# Substitutions in a nanobody designed against a Rhodocytophaga DUF4369 domain-containing protein

Target, the DUF4369 domain-containing protein: MKKIIFFSIIFFTIYGPLQAQESKTIRVKSGNDPVRVIPMSDKYRFARFTDGKIYYVNSVSAGKLNYSILLGEIHFIGPKQDTLSLANEQLIKKVSIGESNFYYAKEKGYVEEIADFNNIKLGISQIIHMVNSEKEGAYDQSTGVASIRSYKSLATGNSSLQRLQLKGDILLAKRVNYFLIDQNSRIHIASKANFLKVYAKHKKMIATYIKQEMIDFKSEKDLRKLLSFCNQLS

Starting nanobody, numbered sequentially along the chain: EVQLVESGGGLVQPGGSLRLSCAASGGISGLSIMGWFRQAPGKEREFVAAILVVSDITAYADSVKGRFTISADNSKNTAYLQMNSLKPEDTAVYYCAKIGLLGENDWGQGTLVTVSS

Co-folded model of the target and the binder:
Amino acid sequence: MKKIIFFSIIFFTIYGPLQAQESKTIRVKSGNDPVRVIPMSDKYRFARFTDGKIYYVNSVSAGKLNYSILLGEIHFIGPKQDTLSLANEQLIKKVSIGESNFYYAKEKGYVEEIADFNNIKLGISQIIHMVNSEKEGAYDQSTGVASIRSYKSLATGNSSLQRLQLKGDILLAKRVNYFLIDQNSRIHIASKANFLKVYAKHKKMIATYIKQEMIDFKSEKDLRKLLSFCNQLS
Amino acid sequence: EVQLVESGGGLVQPGGSLRLSCAASGGISGLSIMGWFRQAPGKEREFVAAILVVSDITAYADSVKGRFTISADNSKNTAYLQMNSLKPEDTAVYYCAKIGLLGENDWGQGTLVTVSS
């Protein structure tokens, strides 16, 4: 008789209680530049650079655009067929890429509109960040670097793509955050406090709905449910 | 999947009262959210009132606040709209709704309320 001991119970917790978002981990081997080695499908929002427009206050520029999830920035194809990043992002009202719209929020970066509930839009930010820096057999690297863009910006500035050199293997994961885009295109973190702020007229009902429905503010499904409910009260 | 049947509409003089009822198949208990909406001729459907049935928390449009009262009777699977101090501006088809998970509502067929001298 074979002992099928207890393995099936404890050691299958690798499915771990990681929540809300499906998180994919990308390993970048020591000495490699993430910008160079990560495939396009993992570092860009769109499969290809796509016709788009950059809306400034009084002008519009057109080009082949994409959003870099790896760097948290809008890239365009320059005259020499080179990939360049947009500068002066605070002057941008909107960027359209195909059928998608992006808004720039100071200190939050680009936010993509994913749904429209009349008075309020749901926005998403997707950016890759360091989860942990790995050394063999040790966990000692800080996760203080929030994204590859943050690390690169400290070293080289925002307007250029430069080869990165990172010590040790690093683990990268996509971070997803949700936002409310109000009628004045102001961008708010999609939190309970901000929902009650932007939907002030029916605070008591909305707060009770949030509690009753156990709204998870990290869940796109739950945020859509809440926005749909709030819109019905307008 | 839920069927809603409104009743209680009719003709009433200004200042009068009506009580609308909405009988719901499948019940309105638990975490159900019931609402009343109205549509006047040539206008879009507009919000009137809503109730979170379990918590008995209500919300009203400004145009009806203080005059209309939404309630629910779980034992009868019925939501109500008590309409007092009716004005000609309240003339509309009134729709009961169960407000759904993804903002998809189940609608009744509507009941006409006419406020006229």
């Amino acid at each position: 008789m074979k002992k099928i001991i207890f393995f099936s119970i404890i050691f299958f917790t690798i499915y771990g209680p990681l929540q809300a978002q499906e998180s994919k981990t990308i390993r970048v081997k020591s000495g490699n530049d993430p910008v160079r080695v990560i495939p396009m499908s993992d570092k860009y929002r769109f499969a290809r650079f796509t016709d788009g427009k950059i809306y400034y206050v009084n002008s519009v520029s057109a080009g082949k655009l994409n959003y870099s999830i790896l760097l948290g920035e809008i890239h365009f194809i320059g005259p020499k067929q080179d990939t360049l990043s947009l500068a002066n992002e605070q002057l941008i009202k909107k960027v359209s890429i195909g059928e998608s719209n992006f808004y720039y929020a100071k200190e939050k970066g680009y936010v993509e509109e994913i749904a429209d509930f009349n008075n309020i839009k749901l926005g998403i930010s997707q950016i890759i960040h360091m989860v942990n820096s790995e050394k063999e057999g040790a966990y000692d690297q800080s996760t203080g670097v929030a994204s590859i863009r943050s690390y690169k910006s400290l070293a080289t500035g925002n307007s250029s793509l430069q080869r990165l050199q990172l010590k040790g293997d690093i683990l990268l994961a996509k971070r997803v955050n949700y936002f409310l885009i109000d009628q004045n295109s102001r961008i708010h973190i999609a939190s309970k406090a901000n929902f009650l702020k932007v939907y002030a007229k029916h605070k008591k009902m909305i707060a009770t709905y949030i509690k009753q429905e156990m709204i998870d503010f990290k869940s796109e499904k739950d945020l859509r449910k809440l926005l749909s409910f709030c819109n019905q009260l307008s | 999947e839920v069927q809603l049947v409104e009743s209680g509409g009719g003709l009433v003089q200004p200042g009068g009262s009506l009580r609308l009822s909405c009988a719901a198949s499948g019940g309105i208990s638990g975490l159900s959210i019931m609402g009343w909406f109205r549509q006047a001729p040539g206008k879009e459907r507009e919000f009137v009132a809503a109730i979170l049935v379990v918590s008995d928390i209500t919300a009203y449009a400004d145009s009806v606040k203080g005059r209309f009262t939404i309630s629910a009777d779980n034992s009868k699977n019925t939501a109500y709209l008590q309409m007092n101090s009716l004005k000609p501006e309240d003339t509309a088809v009134y729709y009961c709704a169960k407000i759904g998970l993804l903002g998809e509502n189940d609608w009744g067929q509507g009941t006409l309320v006419t406020v006229s001298s």

All structures and effects described here were computed rather than measured.

## Round 1: I to T at position 99

Predicted binding under I to T at position 99 was severely impaired. In the starting design, the first incumbent, this CDR3 isoleucine lay against the target's Q232. The variant could not be placed reliably, suggesting that smaller, more polar threonine was a poor replacement for that hydrocarbon surface.

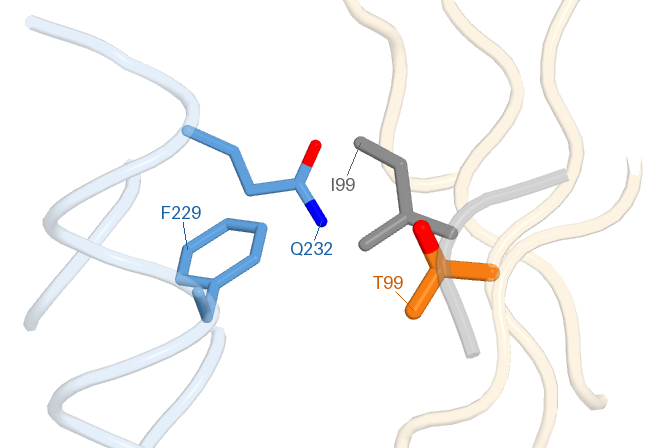
I to T at position 99 on the earlier pose, near target F229 and Q232, with the old side chain gray, the new one orange and target residues blue. These views use one predicted model apiece and draw its polar contacts as dashes; the discussion ignores those that don't recur across predictions.

## Round 2: A to F at position 59

According to the prediction, A to F at position 59 made the binder far worse at holding the target. The CDR2 alanine had rested against target H202 and M205, and the variant had no dependable binding mode. A methyl group already reached the target here, so a phenyl ring probably lacked room.

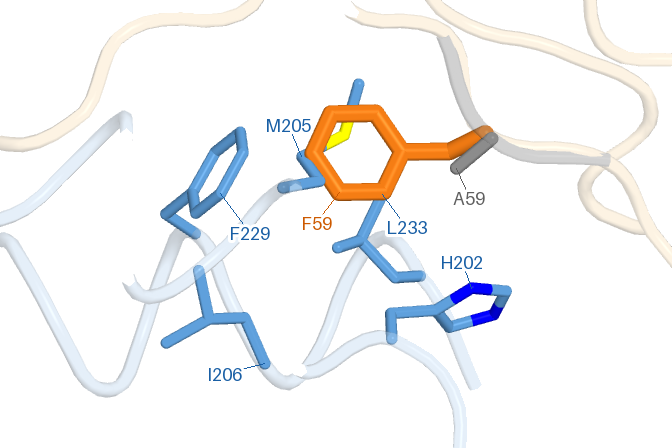
A to F at position 59 on the earlier pose, near target H202, M205 and I206.

## Round 3: A to G at position 50 and I to P at position 57

A to G at position 50 with I to P at position 57 probably gave a much poorer binder. In CDR2, A50 had touched target M205, while I57 spanned target K204, M205 and T208. No convincing complex emerged. Glycine removes a methyl group and proline constrains the backbone, but their effects could not be separated.

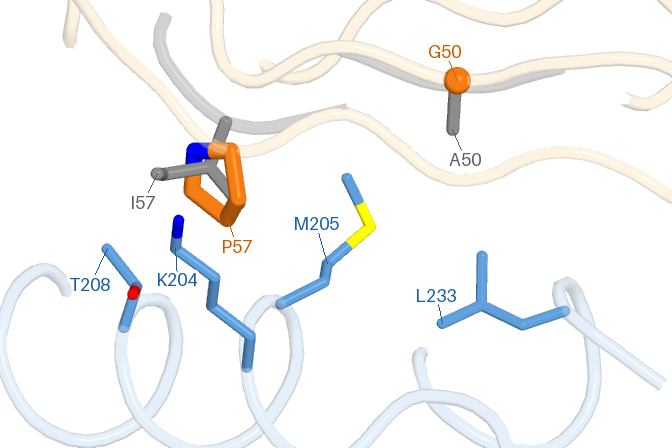
A to G at position 50 and I to P at position 57 on the earlier pose, near target K204, M205 and T208.

## Round 4: I to Y at position 57

For the variant with I to Y at position 57, the modelled interface bound far worse, and its geometry was uncertain. Compact, branched isoleucine had fitted against the target helix at K204, M205 and T208, where a long, flat phenol may have been hard to accommodate.

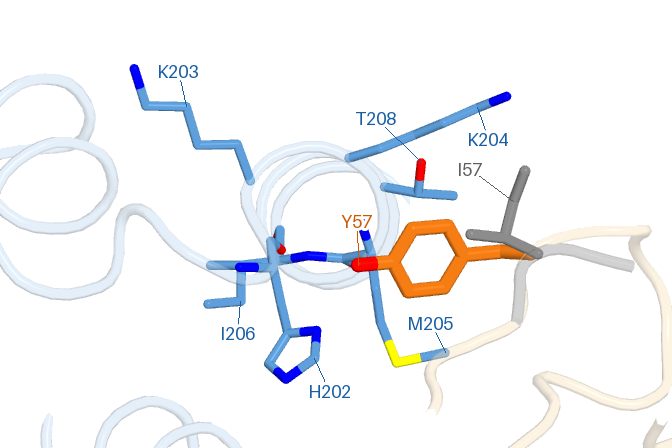
I to Y at position 57 on the earlier pose, near target K204, M205 and T208.

## Round 5: I to L at position 33 and A to N at position 50

Introduced into the incumbent, I to L at position 33 and A to N at position 50 produced a large loss in predicted binding. I33 in CDR1 had packed against the target's aromatic Y209 and F229. The variant yielded no trustworthy pose. Either the altered branching or a polar amide beside the target's nonpolar M205 could have been responsible.

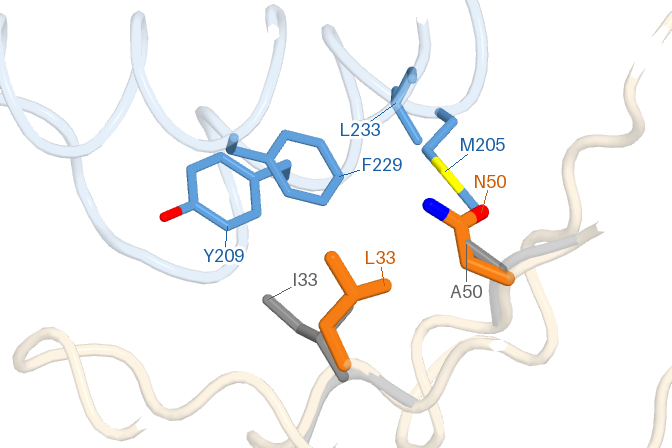
I to L at position 33 and A to N at position 50 on the earlier pose, near target M205, Y209 and F229.

## Round 6: I to W at position 57

Computed binding under I to W at position 57 was sharply impaired, and the binder could not be positioned with confidence. Tryptophan is hydrophobic but much bulkier than isoleucine. Like tyrosine, it probably fitted poorly over target K204, M205 and T208.

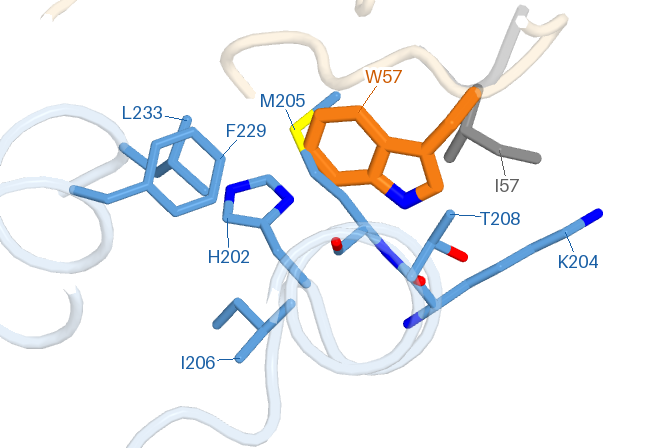
I to W at position 57 on the earlier pose, near target K204, M205 and T208.

## Round 7: G to S at position 103

The prediction indicated that G to S at position 103 made the binder better at holding the target. Serine kept this CDR3 residue's backbone hydrogen bond to target S228 and added one through its hydroxyl, a plausible source of the gain. Binder L102 also came against target R224, while binder A50 eased away from target M205. The variant became the incumbent.

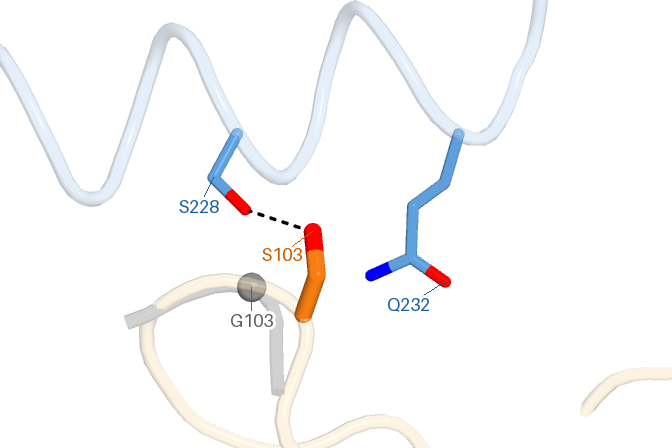
G to S at position 103, with target S228 and Q232.

## Round 8: L to W at position 102

L to W at position 102 was expected to give a much weaker binder. Leucine had packed against target R224, whereas tryptophan reached both K221 and R224, and binder A50 returned to target M205. These additional contacts did not explain the loss.

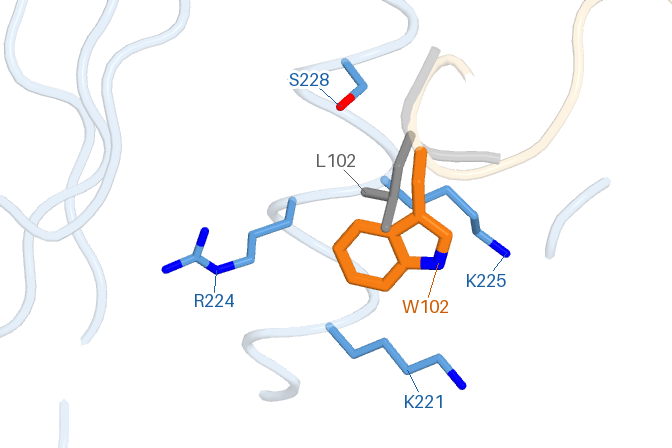
L to W at position 102, with target K221, R224 and K225.

## Round 9: I to M at position 33 and A to L at position 50

With I to M at position 33 and A to L at position 50, the interface was predicted to bind far worse. I33 had engaged target Y209 and F229, and A50 only grazed target M205 and L233. The variant had no credible placement. Flexible methionine may have packed less snugly, or leucine may have overfilled the space.

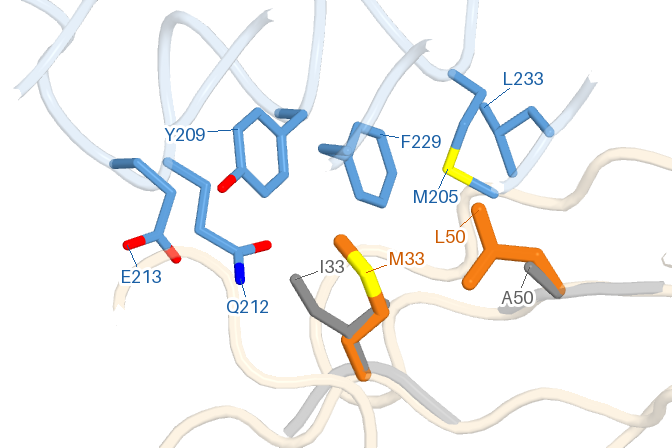
I to M at position 33 and A to L at position 50 on the earlier pose, near target M205, Y209, F229 and L233.

## Round 10: L to Y at position 102

In the incumbent, L to Y at position 102 produced a gain in predicted binding. Tyrosine extended leucine's packing on target R224 to K225 and formed a hydrogen bond to the backbone of target K221. A ring can lie along the hydrocarbon stems of such basic residues, but the tryptophan result suggested that tyrosine's particular shape or hydroxyl mattered. Although binder S103 lost both hydrogen bonds to target S228, this variant became the incumbent.

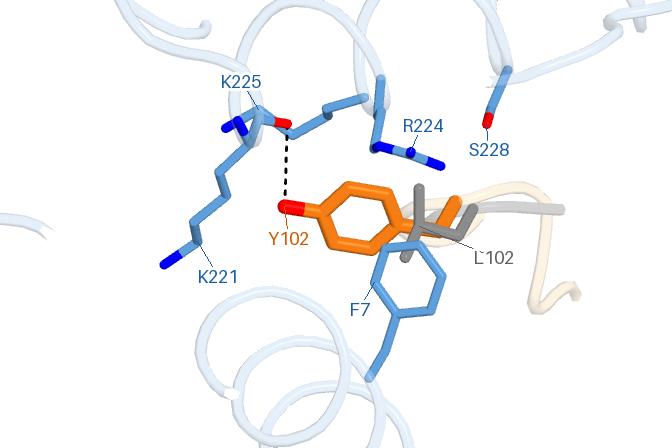
L to Y at position 102, with the old binder laid onto the new pose, near target K221, R224 and K225.

## Round 11: E to W at position 104

Modelled binding under E to W at position 104 was greatly impaired, with no reliable arrangement of the complex. The CDR3 glutamate had only brushed target F7, so its contacts offered little explanation. Losing its charge or adding bulk may have disturbed the loop.

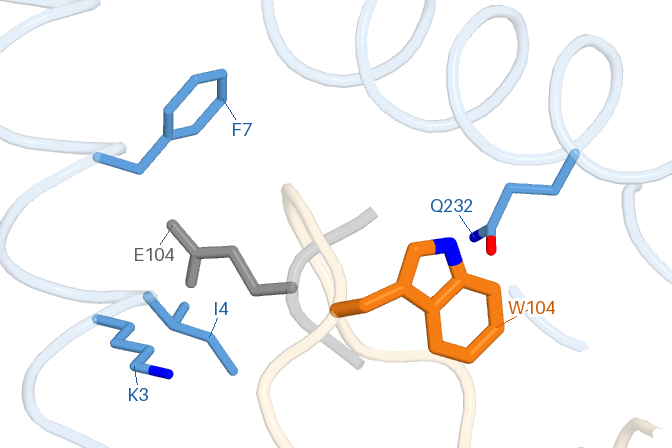
E to W at position 104 on the earlier pose, near target K3, I4 and F7.

## Round 12: T to S at position 58

By the prediction, T to S at position 58 left the binder about as good at holding the target. Both CDR2 side chains made only marginal contact with target M205, so the methyl group seemed dispensable. Binder A50 and L52 gained packing on target M205 and F229, respectively, while binder L31 lost its packing and backbone hydrogen bond with target Q212. The incumbent was retained.

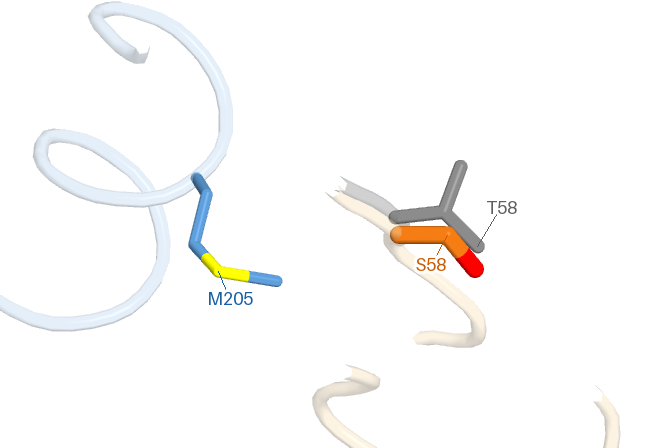
T to S at position 58, with target M205.

## Round 13: Y to F at position 102 and E to G at position 104

Y to F at position 102 with E to G at position 104 probably yielded a far weaker binder. Phenylalanine packed against target K221, R224 and K225 but lacked the hydroxyl to bond with the K221 backbone. Glycine made no persistent target contact. The result was consistent with a role for that hydrogen bond, though a more flexible loop could also have explained it.

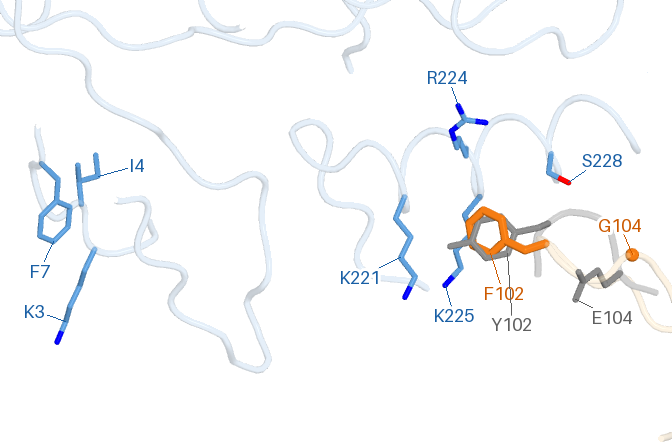
Y to F at position 102 and E to G at position 104, with target F7, K221, R224 and K225.

## Round 14: L to Q at position 52

For L to Q at position 52, the computed interface bound worse. The CDR2 leucine had covered target M205, T208 and Y209. Glutamine kept only T208 and formed a hydrogen bond to target Q212, while binder A50 and W107 picked up target M205 and M1, respectively. These gains apparently did not repay the lost hydrophobic packing.

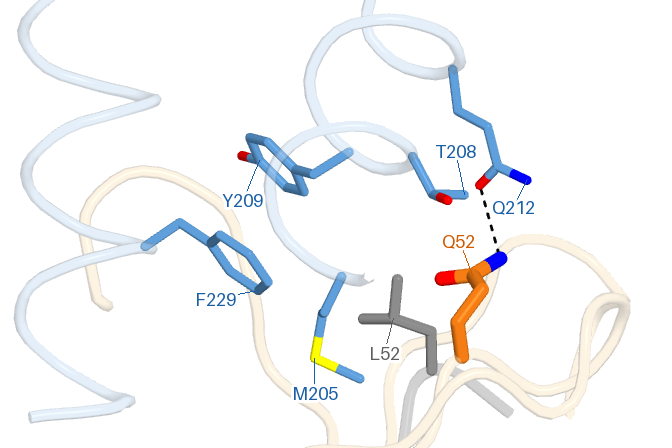
L to Q at position 52, with target M205, T208, Y209 and Q212.

## Round 15: I to L at position 57

Placed in the incumbent, I to L at position 57 produced a loss in predicted binding. Leucine touched the same target residues, K204, M205 and T208, so the contacts did not account for the decline. Together with the aromatic variants, this suggested a preference for isoleucine's β-branched shape.

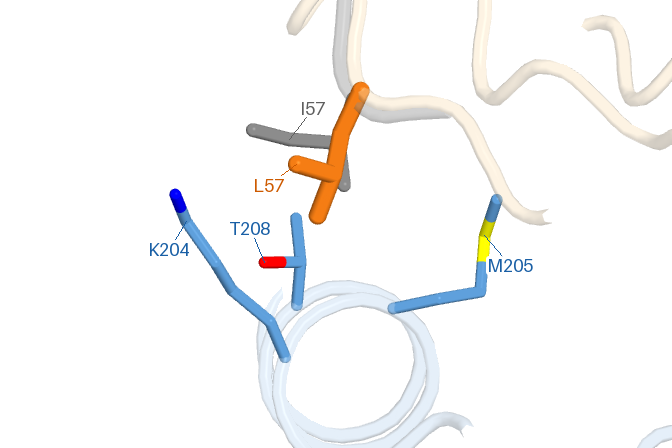
I to L at position 57, with target K204, M205 and T208.

## Round 16: A to V at position 50 and L to P at position 101

Predicted binding under A to V at position 50 and L to P at position 101 was improved. Valine packed against target M205 and L233, which alanine had only skimmed, and proline preserved leucine's contact with target K225. Binder L31 lost its interactions with target Q212, and binder I33 lost target F229. Fuller packing or a stiffer CDR3 may have helped, but neither substitution was tested alone. Both were kept.

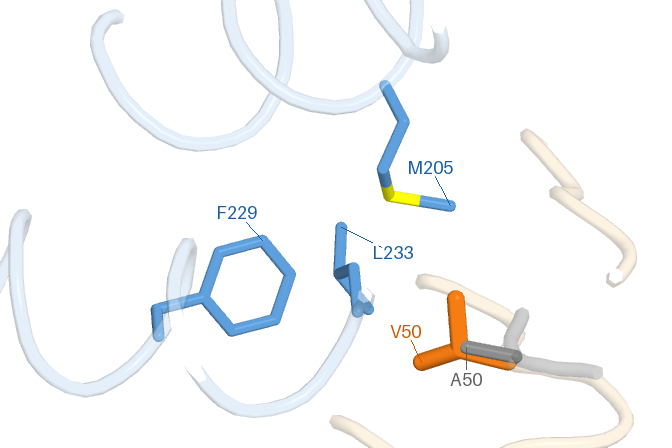
A to V at position 50, with target M205, F229 and L233.

## The resulting design and the target's preferences

The best design carried V50, P101, Y102 and S103. It had a confidently modelled interface and was predicted to bind far better than the starting nanobody.

Final nanobody: EVQLVESGGGLVQPGGSLRLSCAASGGISGLSIMGWFRQAPGKEREFVAVILVVSDITAYADSVKGRFTISADNSKNTAYLQMNSLKPEDTAVYYCAKIGPYSENDWGQGTLVTVSS

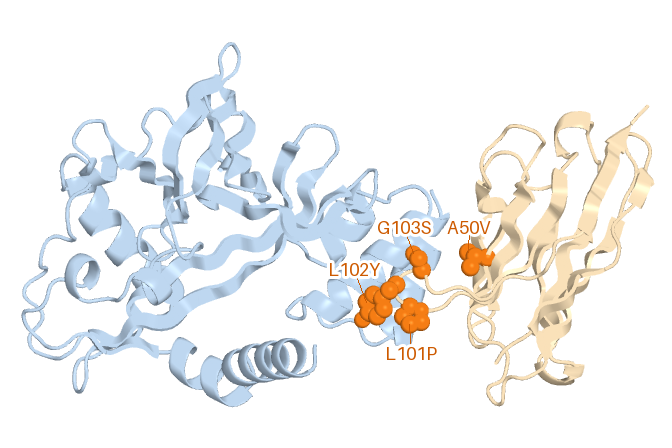
The final complex, with the target pale blue, the binder pale orange and side chains that differ from the start as orange spheres.

The predictions favored close nonpolar packing on the target's helical surface around M205, T208, Y209 and L233. The binder supplied this through I33, framework F47, V50, L52, I57 and A59. Isoleucine was preferred at position 57, leucine over polar glutamine at 52, and small alanine over phenylalanine at 59. Valine at 50 appeared suitable, although evidence at positions 33 and 50 came only from paired substitutions.

In CDR3, the predictions favored tyrosine at 102, lying along target K221, R224 and K225 and hydrogen bonding to the K221 backbone, with the adjacent P101 on target K225. Serine at 103 helped when introduced, but its bonds to target S228 did not persist. The binder's D62 salt bridge to target K201 and N105 hydrogen bond to target Q232 were present in both the starting and final designs, though neither residue was varied.

The predictions argued against aromatic bulk at binder positions 57 and 59, tryptophan at 102 or 104, and replacing hydrophobic residues at 52 or 99 with polar ones.